The target is the ORF6C domain-containing protein from Lysinibacillus.

Target sequence: MPVLQQGECRRLRTAIGARIYQLTTIKGAQGPLYKALYSALKERYHVDSYSSIHPKDLQDAIRFVESWKG

Starting antibody Fv, numbered sequentially along each chain: VH: QVQLKESGPGLVAPSQSLSITCTVSGFSLTSNDVHWVRQPPGKGLEWLGVIFIGGNPLYNSALMSRLSINRDNSKSQVFLKLNSLQTDDTAIYYCAREPVDKDVDLDYWGQGTLVTVSA VL: DIQMTQSPASLSASVGETVTITCRASENIRNFLAWYQHKQGKSPQLLVYNANNLAEGVPSRFSGSGSGTQFSLKINSLQPEDFGSYYCQHDDDLLITFGGGTKLEIK

All structures here are modeled, so read every effect on binding as a prediction rather than a measurement.

## Mutant 1

Is a mutant with heavy Val104→Met, light Arg30→Lys and light Leu94→Gly predicted to bind better than the starting design, our first reference? Val104's backbone hydrogen-bonds to target Arg10. Arg30 touches target Val3 and bonds to the backbones of Leu4 and Ser51, while Leu94 rests against target Arg13 and Tyr34.

Result: No, it is predicted to bind worse, and the reference stays. No reliable pose emerges. Glycine gives up leucine's packing surface, but any of the swaps could be responsible.

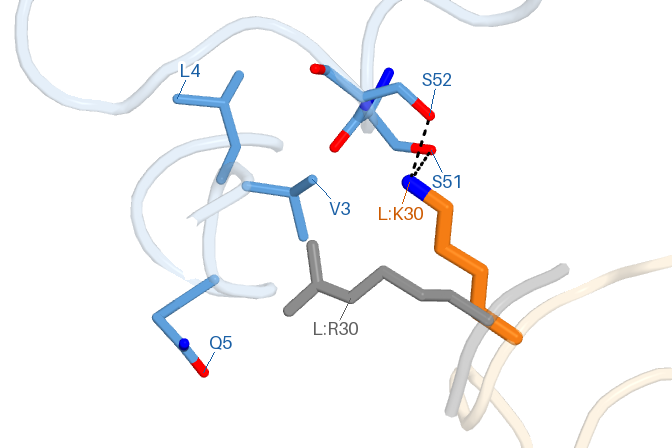
Light Arg30→Lys near target Val3, Leu4 and Ser51, with the old side chain gray, the new one orange and target residues blue. The close-ups each come from a single predicted structure, whose polar contacts are dashed; the text counts only contacts that most of the models share.

## Mutant 2

Do heavy Phe52→Tyr, Pro57→Arg and Asp103→Asn leave affinity intact? Phe52 grazes target Gly17, Pro57 lies against target Tyr21, and Asp103 touches target Gln6 and bonds to the Gly7 backbone.

Result: No, predicted affinity drops, so none is kept. The model cannot place this mutant with confidence. Losing proline's rigidity or aspartate's charge might matter.

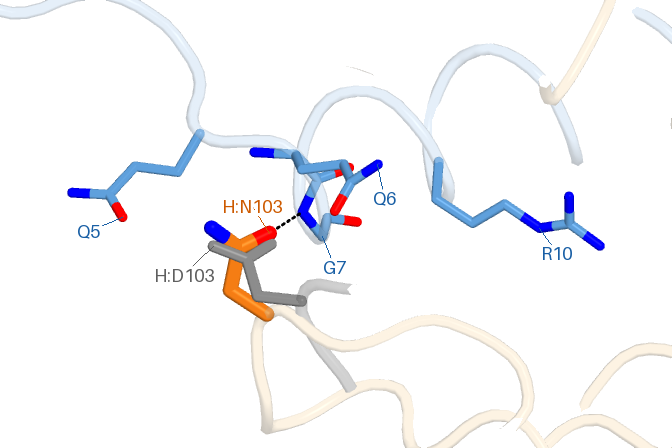
Heavy Asp103→Asn with target Gln6, Gly7 and Arg10.

## Mutant 3

Do heavy Pro57→Tyr, heavy Lys102→Glu and light Leu94→Asp compromise recognition? Pro57 meets target Tyr21, Lys102's backbone bonds to target Arg10, and Leu94 contacts target Arg13 and Tyr34.

Result: Yes, modeled recognition suffers, and the reference stands. The pose is uncertain. Aspartate may be a poor substitute for leucine against an aromatic ring, though that swap is not isolated.

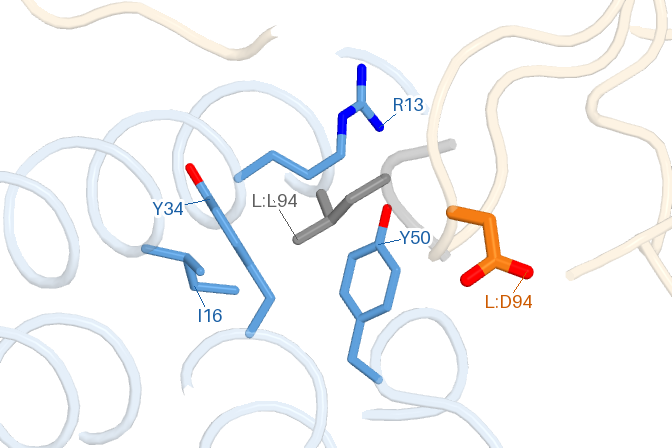
Light Leu94→Asp with target Arg13, Ile16, Tyr34 and Tyr50.

## Mutant 4

Is heavy Glu98→Arg a good or bad idea for binding? This CDR-H3 glutamate lies against target Arg10 and forms a salt bridge with it.

Result: A good idea: predicted affinity rises, and this becomes the reference. Arg98 still presses on target Arg10, but puts positive charge near both Arg10 and Arg13. Elsewhere, heavy Met64 gains a backbone bond to target Lys27, while light Arg30 loses target Val3 and light Asn50 loses its bond to target Gln6. Arginines can stack despite their charges, but these contacts do not clearly explain the gain.

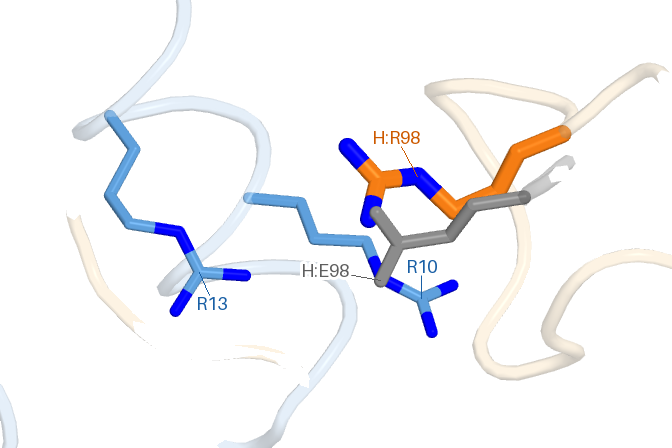
Heavy Glu98→Arg with target Arg10 and Arg13.

## Mutant 5

Could light Arg30→Lys alone cost the binder some grip? In the reference, this CDR-L1 arginine hydrogen-bonds to the backbone of target Leu4.

Result: Yes, the predicted grip loosens sharply, so Arg30 stays. No dependable pose is found. Lysine keeps the charge but has less reach and fewer hydrogen-bond donors, which may matter in this version of the binder.

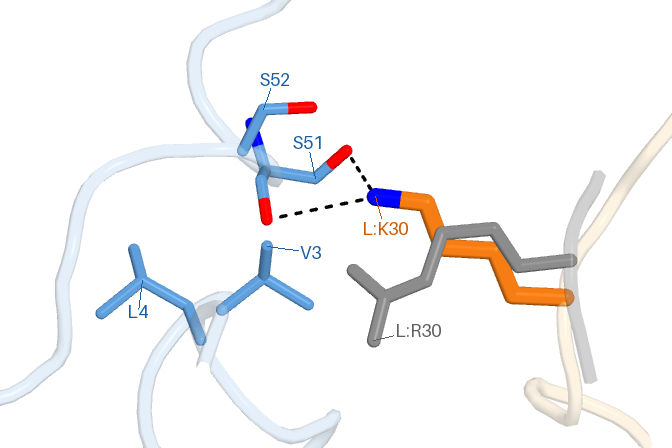
Light Arg30→Lys with target Val3, Leu4, Ser51 and Ser52.

## Mutant 6

Is binding lower or higher after heavy Phe52→Tyr, light Asp92→Glu and light Asp93→Ser? Phe52 has no lasting contact. In CDR-L3, Asp92 brushes target Arg13, while Asp93 lies against target Arg13, Tyr38 and Tyr50, hydrogen-bonding to the last.

Result: Higher, by prediction, and all three swaps enter the reference. Glu92 bonds to target Ser51 and, through its backbone, to Arg13 and Tyr50. Ser93 only skims the target, and Tyr52 makes no stable contact. Heavy Met64 now also rests on target Lys27, and light Asn50 regains its bond to target Gln6. Glutamate's extra reach plausibly helps, though the swaps share the credit.

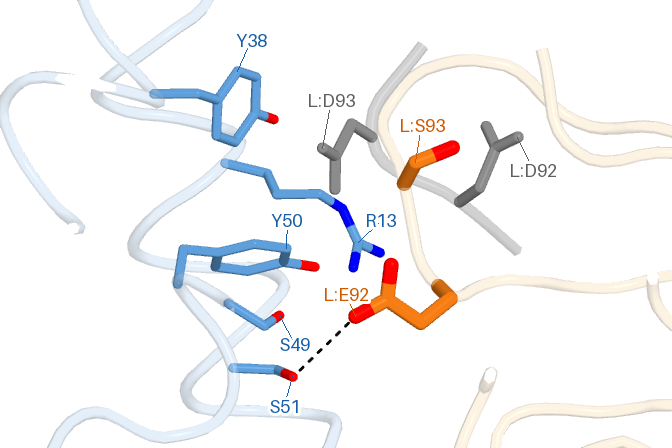
Light Asp92→Glu and Asp93→Ser with target Arg13, Tyr38, Tyr50 and Ser51.

## Mutant 7

Is a mutant with heavy Arg98→Glu, heavy Asp101→Ser, light Phe32→Tyr and light Glu92→Gly predicted to be the better binder? Arg98 meets target Arg10, Asp101 has no regular partner, Phe32 covers target Gln6 and Cys9, and Glu92 bonds to target Arg13, Tyr50 and Ser51.

Result: No, it is predicted to be far worse and is dropped. Its placement is unresolved. It undoes the favorable swap at heavy 98 and removes the light 92 side chain, and either could contribute.

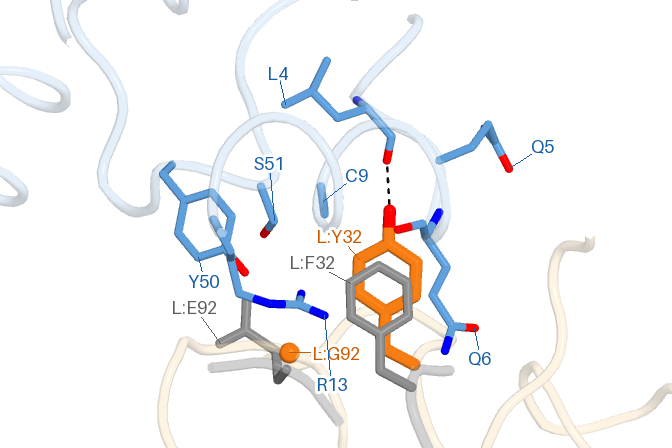
Light Phe32→Tyr and Glu92→Gly with target Gln6, Cys9, Arg13, Tyr50 and Ser51.

## Mutant 8

Does affinity survive heavy Asp103→Ser, heavy Asp105→Glu and light Asp91→His? Asp103 bonds to target Gly7 and Arg10, and Asp105 forms a salt bridge with Arg10. Asp91 pairs with both target Arg10 and Arg13 and bonds to Gln6.

Result: No, predicted affinity falls steeply, and the reference is unchanged. There is no trustworthy pose. Removing two negative charges and shifting another probably disrupts the network around the target's arginines.

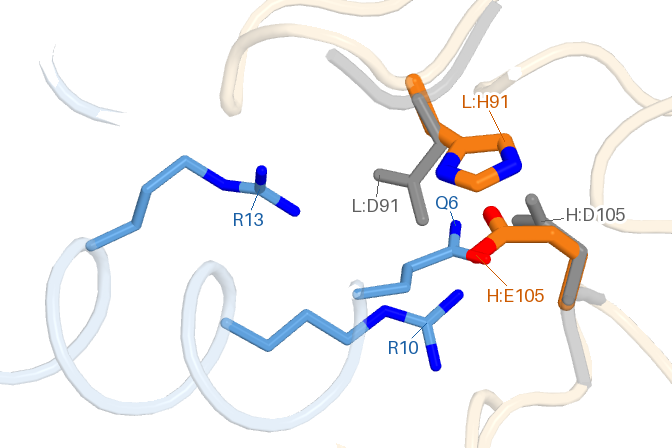
Light Asp91→His and heavy Asp105→Glu, overlaid on the reference pose, with target Gln6, Arg10 and Arg13.

## Mutant 9

Is recognition compromised by heavy Arg98→Glu, light Glu92→Gly and light Leu94→Ile? Arg98 sits against target Arg10, Glu92 bonds to target Arg13, Tyr50 and Ser51, and Leu94 touches target Arg13, Tyr34 and Tyr38.

Result: Yes, severely in the prediction, so the swaps are discarded. Glu98 restores the salt bridge to target Arg10, but Gly92 merely grazes Tyr50, and Ile94 keeps the tyrosines while losing Arg13. Heavy Asp105 gains a bond to target Gln6, and light Arg30 touches target Val3 again. These additions apparently cannot offset the losses.

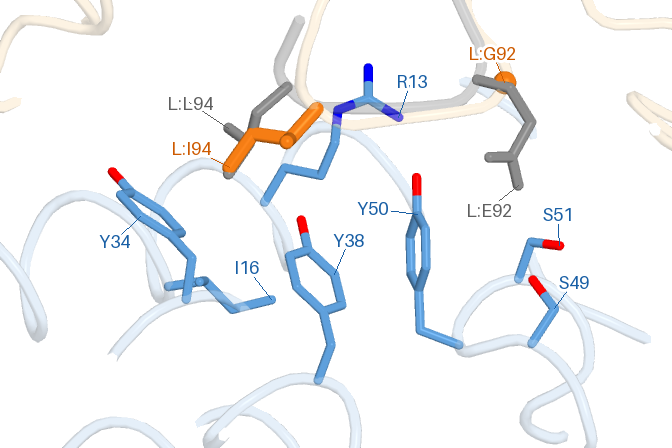
Light Leu94→Ile and Glu92→Gly with target Arg13, Tyr34, Tyr38, Tyr50 and Ser51.

## Mutant 10

Are heavy Gly54→Leu, heavy Leu106→Phe, light Arg30→Lys and light Leu95→Glu a good or bad idea together? Only Arg30 has consistent contacts, bonding to the backbones of target Leu4 and Ser51.

Result: A good idea: modeled affinity rises, and all four join the reference. Leu54 settles on target Ala18, Lys30 touches target Val3 and bonds to Ser51, and light Phe32 picks up target Gln5. Phe106 and Glu95 make no sustained contact. The new hydrophobic contact with Ala18 may help, but is not isolated. Lys30 did badly alone in mutant 5, so its effect either depends on context or is outweighed here.

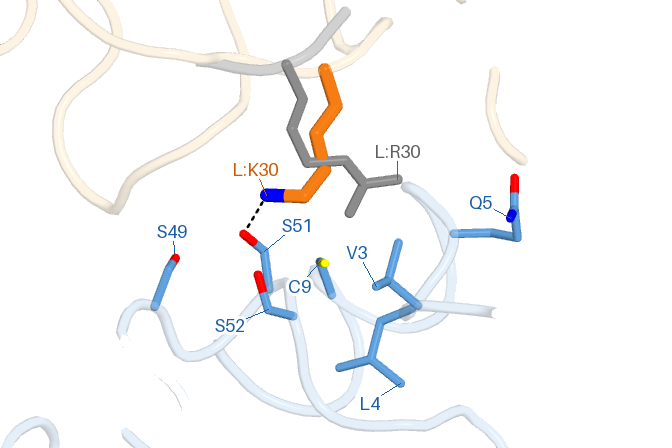
Light Arg30→Lys with target Val3, Leu4, Gln5 and Ser51.

## Mutant 11

Could heavy Arg98→Tyr weaken the binder's grip? Arg98 lies against target Arg10, close to the like charges of Arg10 and Arg13.

Result: No, the predicted grip stays about the same, and the reference keeps Arg98. Tyr98 both rests on and hydrogen-bonds to target Arg10, which also gains a bond from the heavy Pro99 backbone. A large, flat-ended side chain may matter more here than positive charge.

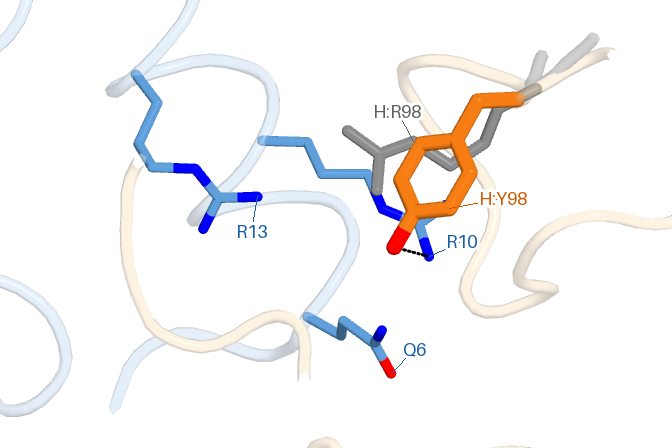
Heavy Arg98→Tyr with target Gln6, Arg10 and Arg13.

## Mutant 12

Is binding lower or higher with heavy Asn56→Ala, heavy Pro57→Thr, light Lys30→Arg and light Asp91→His? Asn56 bonds to the target Gly17 backbone and, like Pro57, touches Tyr21. Lys30 contacts target Val3 and Ser51, and Asp91 engages target Gln6, Arg10 and Arg13.

Result: Much lower, the model predicts, so the reference holds. No convincing pose forms. Losing Asp91's salt bridges or the CDR-H2 hold on target Tyr21 could explain it, and the return to Arg30 cannot be judged separately.

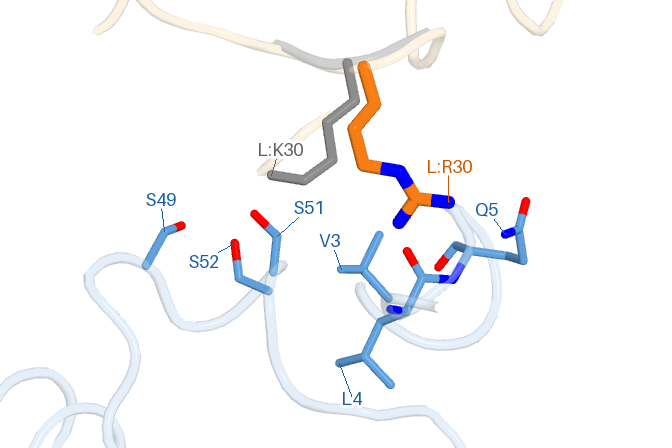
Light Lys30→Arg, overlaid on the reference pose, with target Val3, Leu4 and Ser51.

## Mutant 13

Is the heavy Tyr52→Gln mutant predicted to be the better binder? This CDR-H2 tyrosine makes only glancing contact with target Thr14.

Result: Yes, it is predicted better and becomes the reference. Gln52 lightly touches target Arg13, Thr14 and Gly17. Light Asp91 now nestles against target Gln6, while light Leu94 loses target Tyr38. A slimmer, flexible side chain may fit this helix face better, although such faint contacts leave the reason unclear.

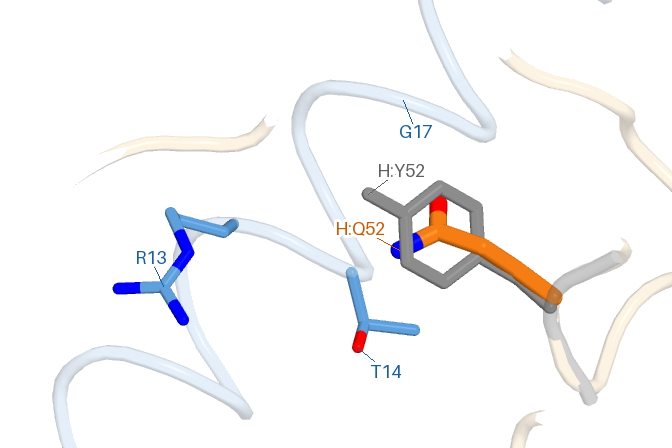
Heavy Tyr52→Gln with target Arg13, Thr14 and Gly17.

## Mutant 14

Does heavy Leu58→Lys leave affinity intact? This CDR-H2 leucine rests on target Tyr34.

Result: No, computed affinity drops heavily, and Leu58 stays. Lys58 hardly reaches target Tyr34, and light Glu92 loses a hydrogen bond to target Ser49. The aromatic ring likely favors a hydrophobic partner over a charged one.

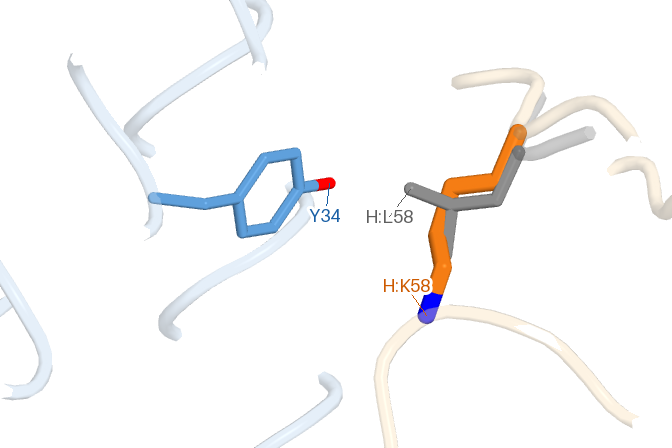
Heavy Leu58→Lys with target Tyr34.

## Mutant 15

Does light Leu94→Lys compromise recognition? Leu94 sits against target Arg13 and Tyr34.

Result: Yes, predicted recognition is badly compromised, so Leu94 remains. The model settles on no clear pose. Lysine probably spoils a close hydrophobic fit while bringing positive charge near target Arg13. Mutants with glycine, aspartate or even isoleucine here also fared worse, though each carried other swaps.

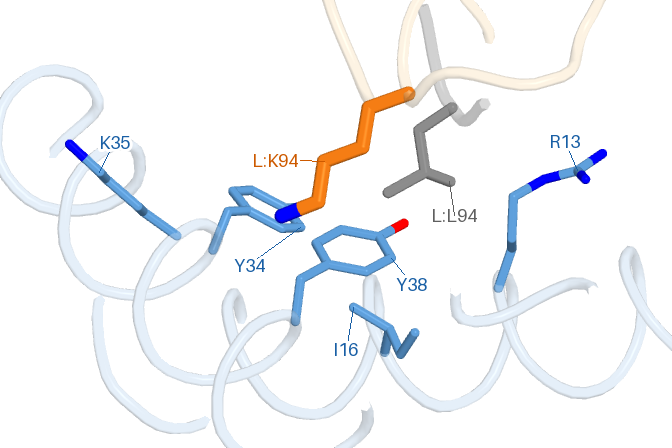
Light Leu94→Lys, overlaid on the reference pose, with target Arg13, Tyr34, Lys35 and Tyr38.

## Mutant 16

Is combining heavy Leu58→Asp, heavy Val100→Leu, light Asp91→Leu and light Ser93→Tyr a good or bad idea? Leu58 contacts target Tyr34, and Asp91 engages target Gln6, Arg10 and Arg13. Val100 skims target Gly7, Arg10, Arg11 and Thr14, while Ser93 brushes target Arg13 and Tyr50.

Result: A bad idea: predicted binding falls a long way, and nothing is kept. The pose is undetermined. Putting charge against target Tyr34 while removing the arginines' acidic partner plausibly mismatches both sites.

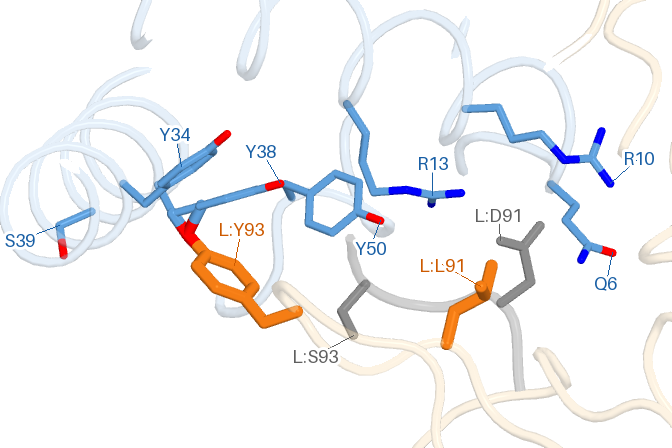
Light Asp91→Leu and Ser93→Tyr with target Gln6, Arg10, Arg13, Tyr38 and Tyr50.

## What the target wants

The best design is mutant 13, predicted to bind far better than the start, with a confidently modeled interface. It carries heavy Phe52→Gln, Gly54→Leu, Glu98→Arg and Leu106→Phe, plus light Arg30→Lys, Asp92→Glu, Asp93→Ser and Leu95→Glu.

Final sequence: VH: QVQLKESGPGLVAPSQSLSITCTVSGFSLTSNDVHWVRQPPGKGLEWLGVIQILGNPLYNSALMSRLSINRDNSKSQVFLKLNSLQTDDTAIYYCARRPVDKDVDFDYWGQGTLVTVSA VL: DIQMTQSPASLSASVGETVTITCRASENIKNFLAWYQHKQGKSPQLLVYNANNLAEGVPSRFSGSGSGTQFSLKINSLQPEDFGSYYCQHDESLEITFGGGTKLEIK

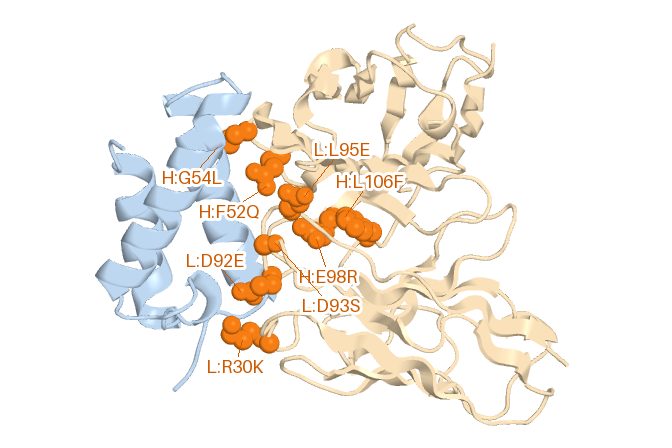
The final complex, with the target pale blue, the binder pale orange and side chains that differ from the start as orange spheres.

The predictions favor acidic partners for the target's arginines: light Asp91 for Arg10 and Arg13, and heavy Asp105 for Arg10, supported by CDR-H3 backbone bonds. Heavy 98 is the exception, where arginine does better than glutamate and tyrosine matches arginine.

They also favor leucines at heavy 58 and light 94 against target Tyr34, and glutamine over tyrosine at heavy 52. With less direct evidence, they support heavy Leu54 on target Ala18, heavy Asn56 and Pro57 on target Tyr21, light Phe32 over target Gln6 and Cys9, and polar light Glu92 along target Ser49 to Ser51.

The modeled outcomes argue against placing charge beside target Tyr34, removing light Asp91's acid or trimming light 92 to glycine, though the last two appear only in combinations. Even arginine to lysine at light 30 needs checking in each new design.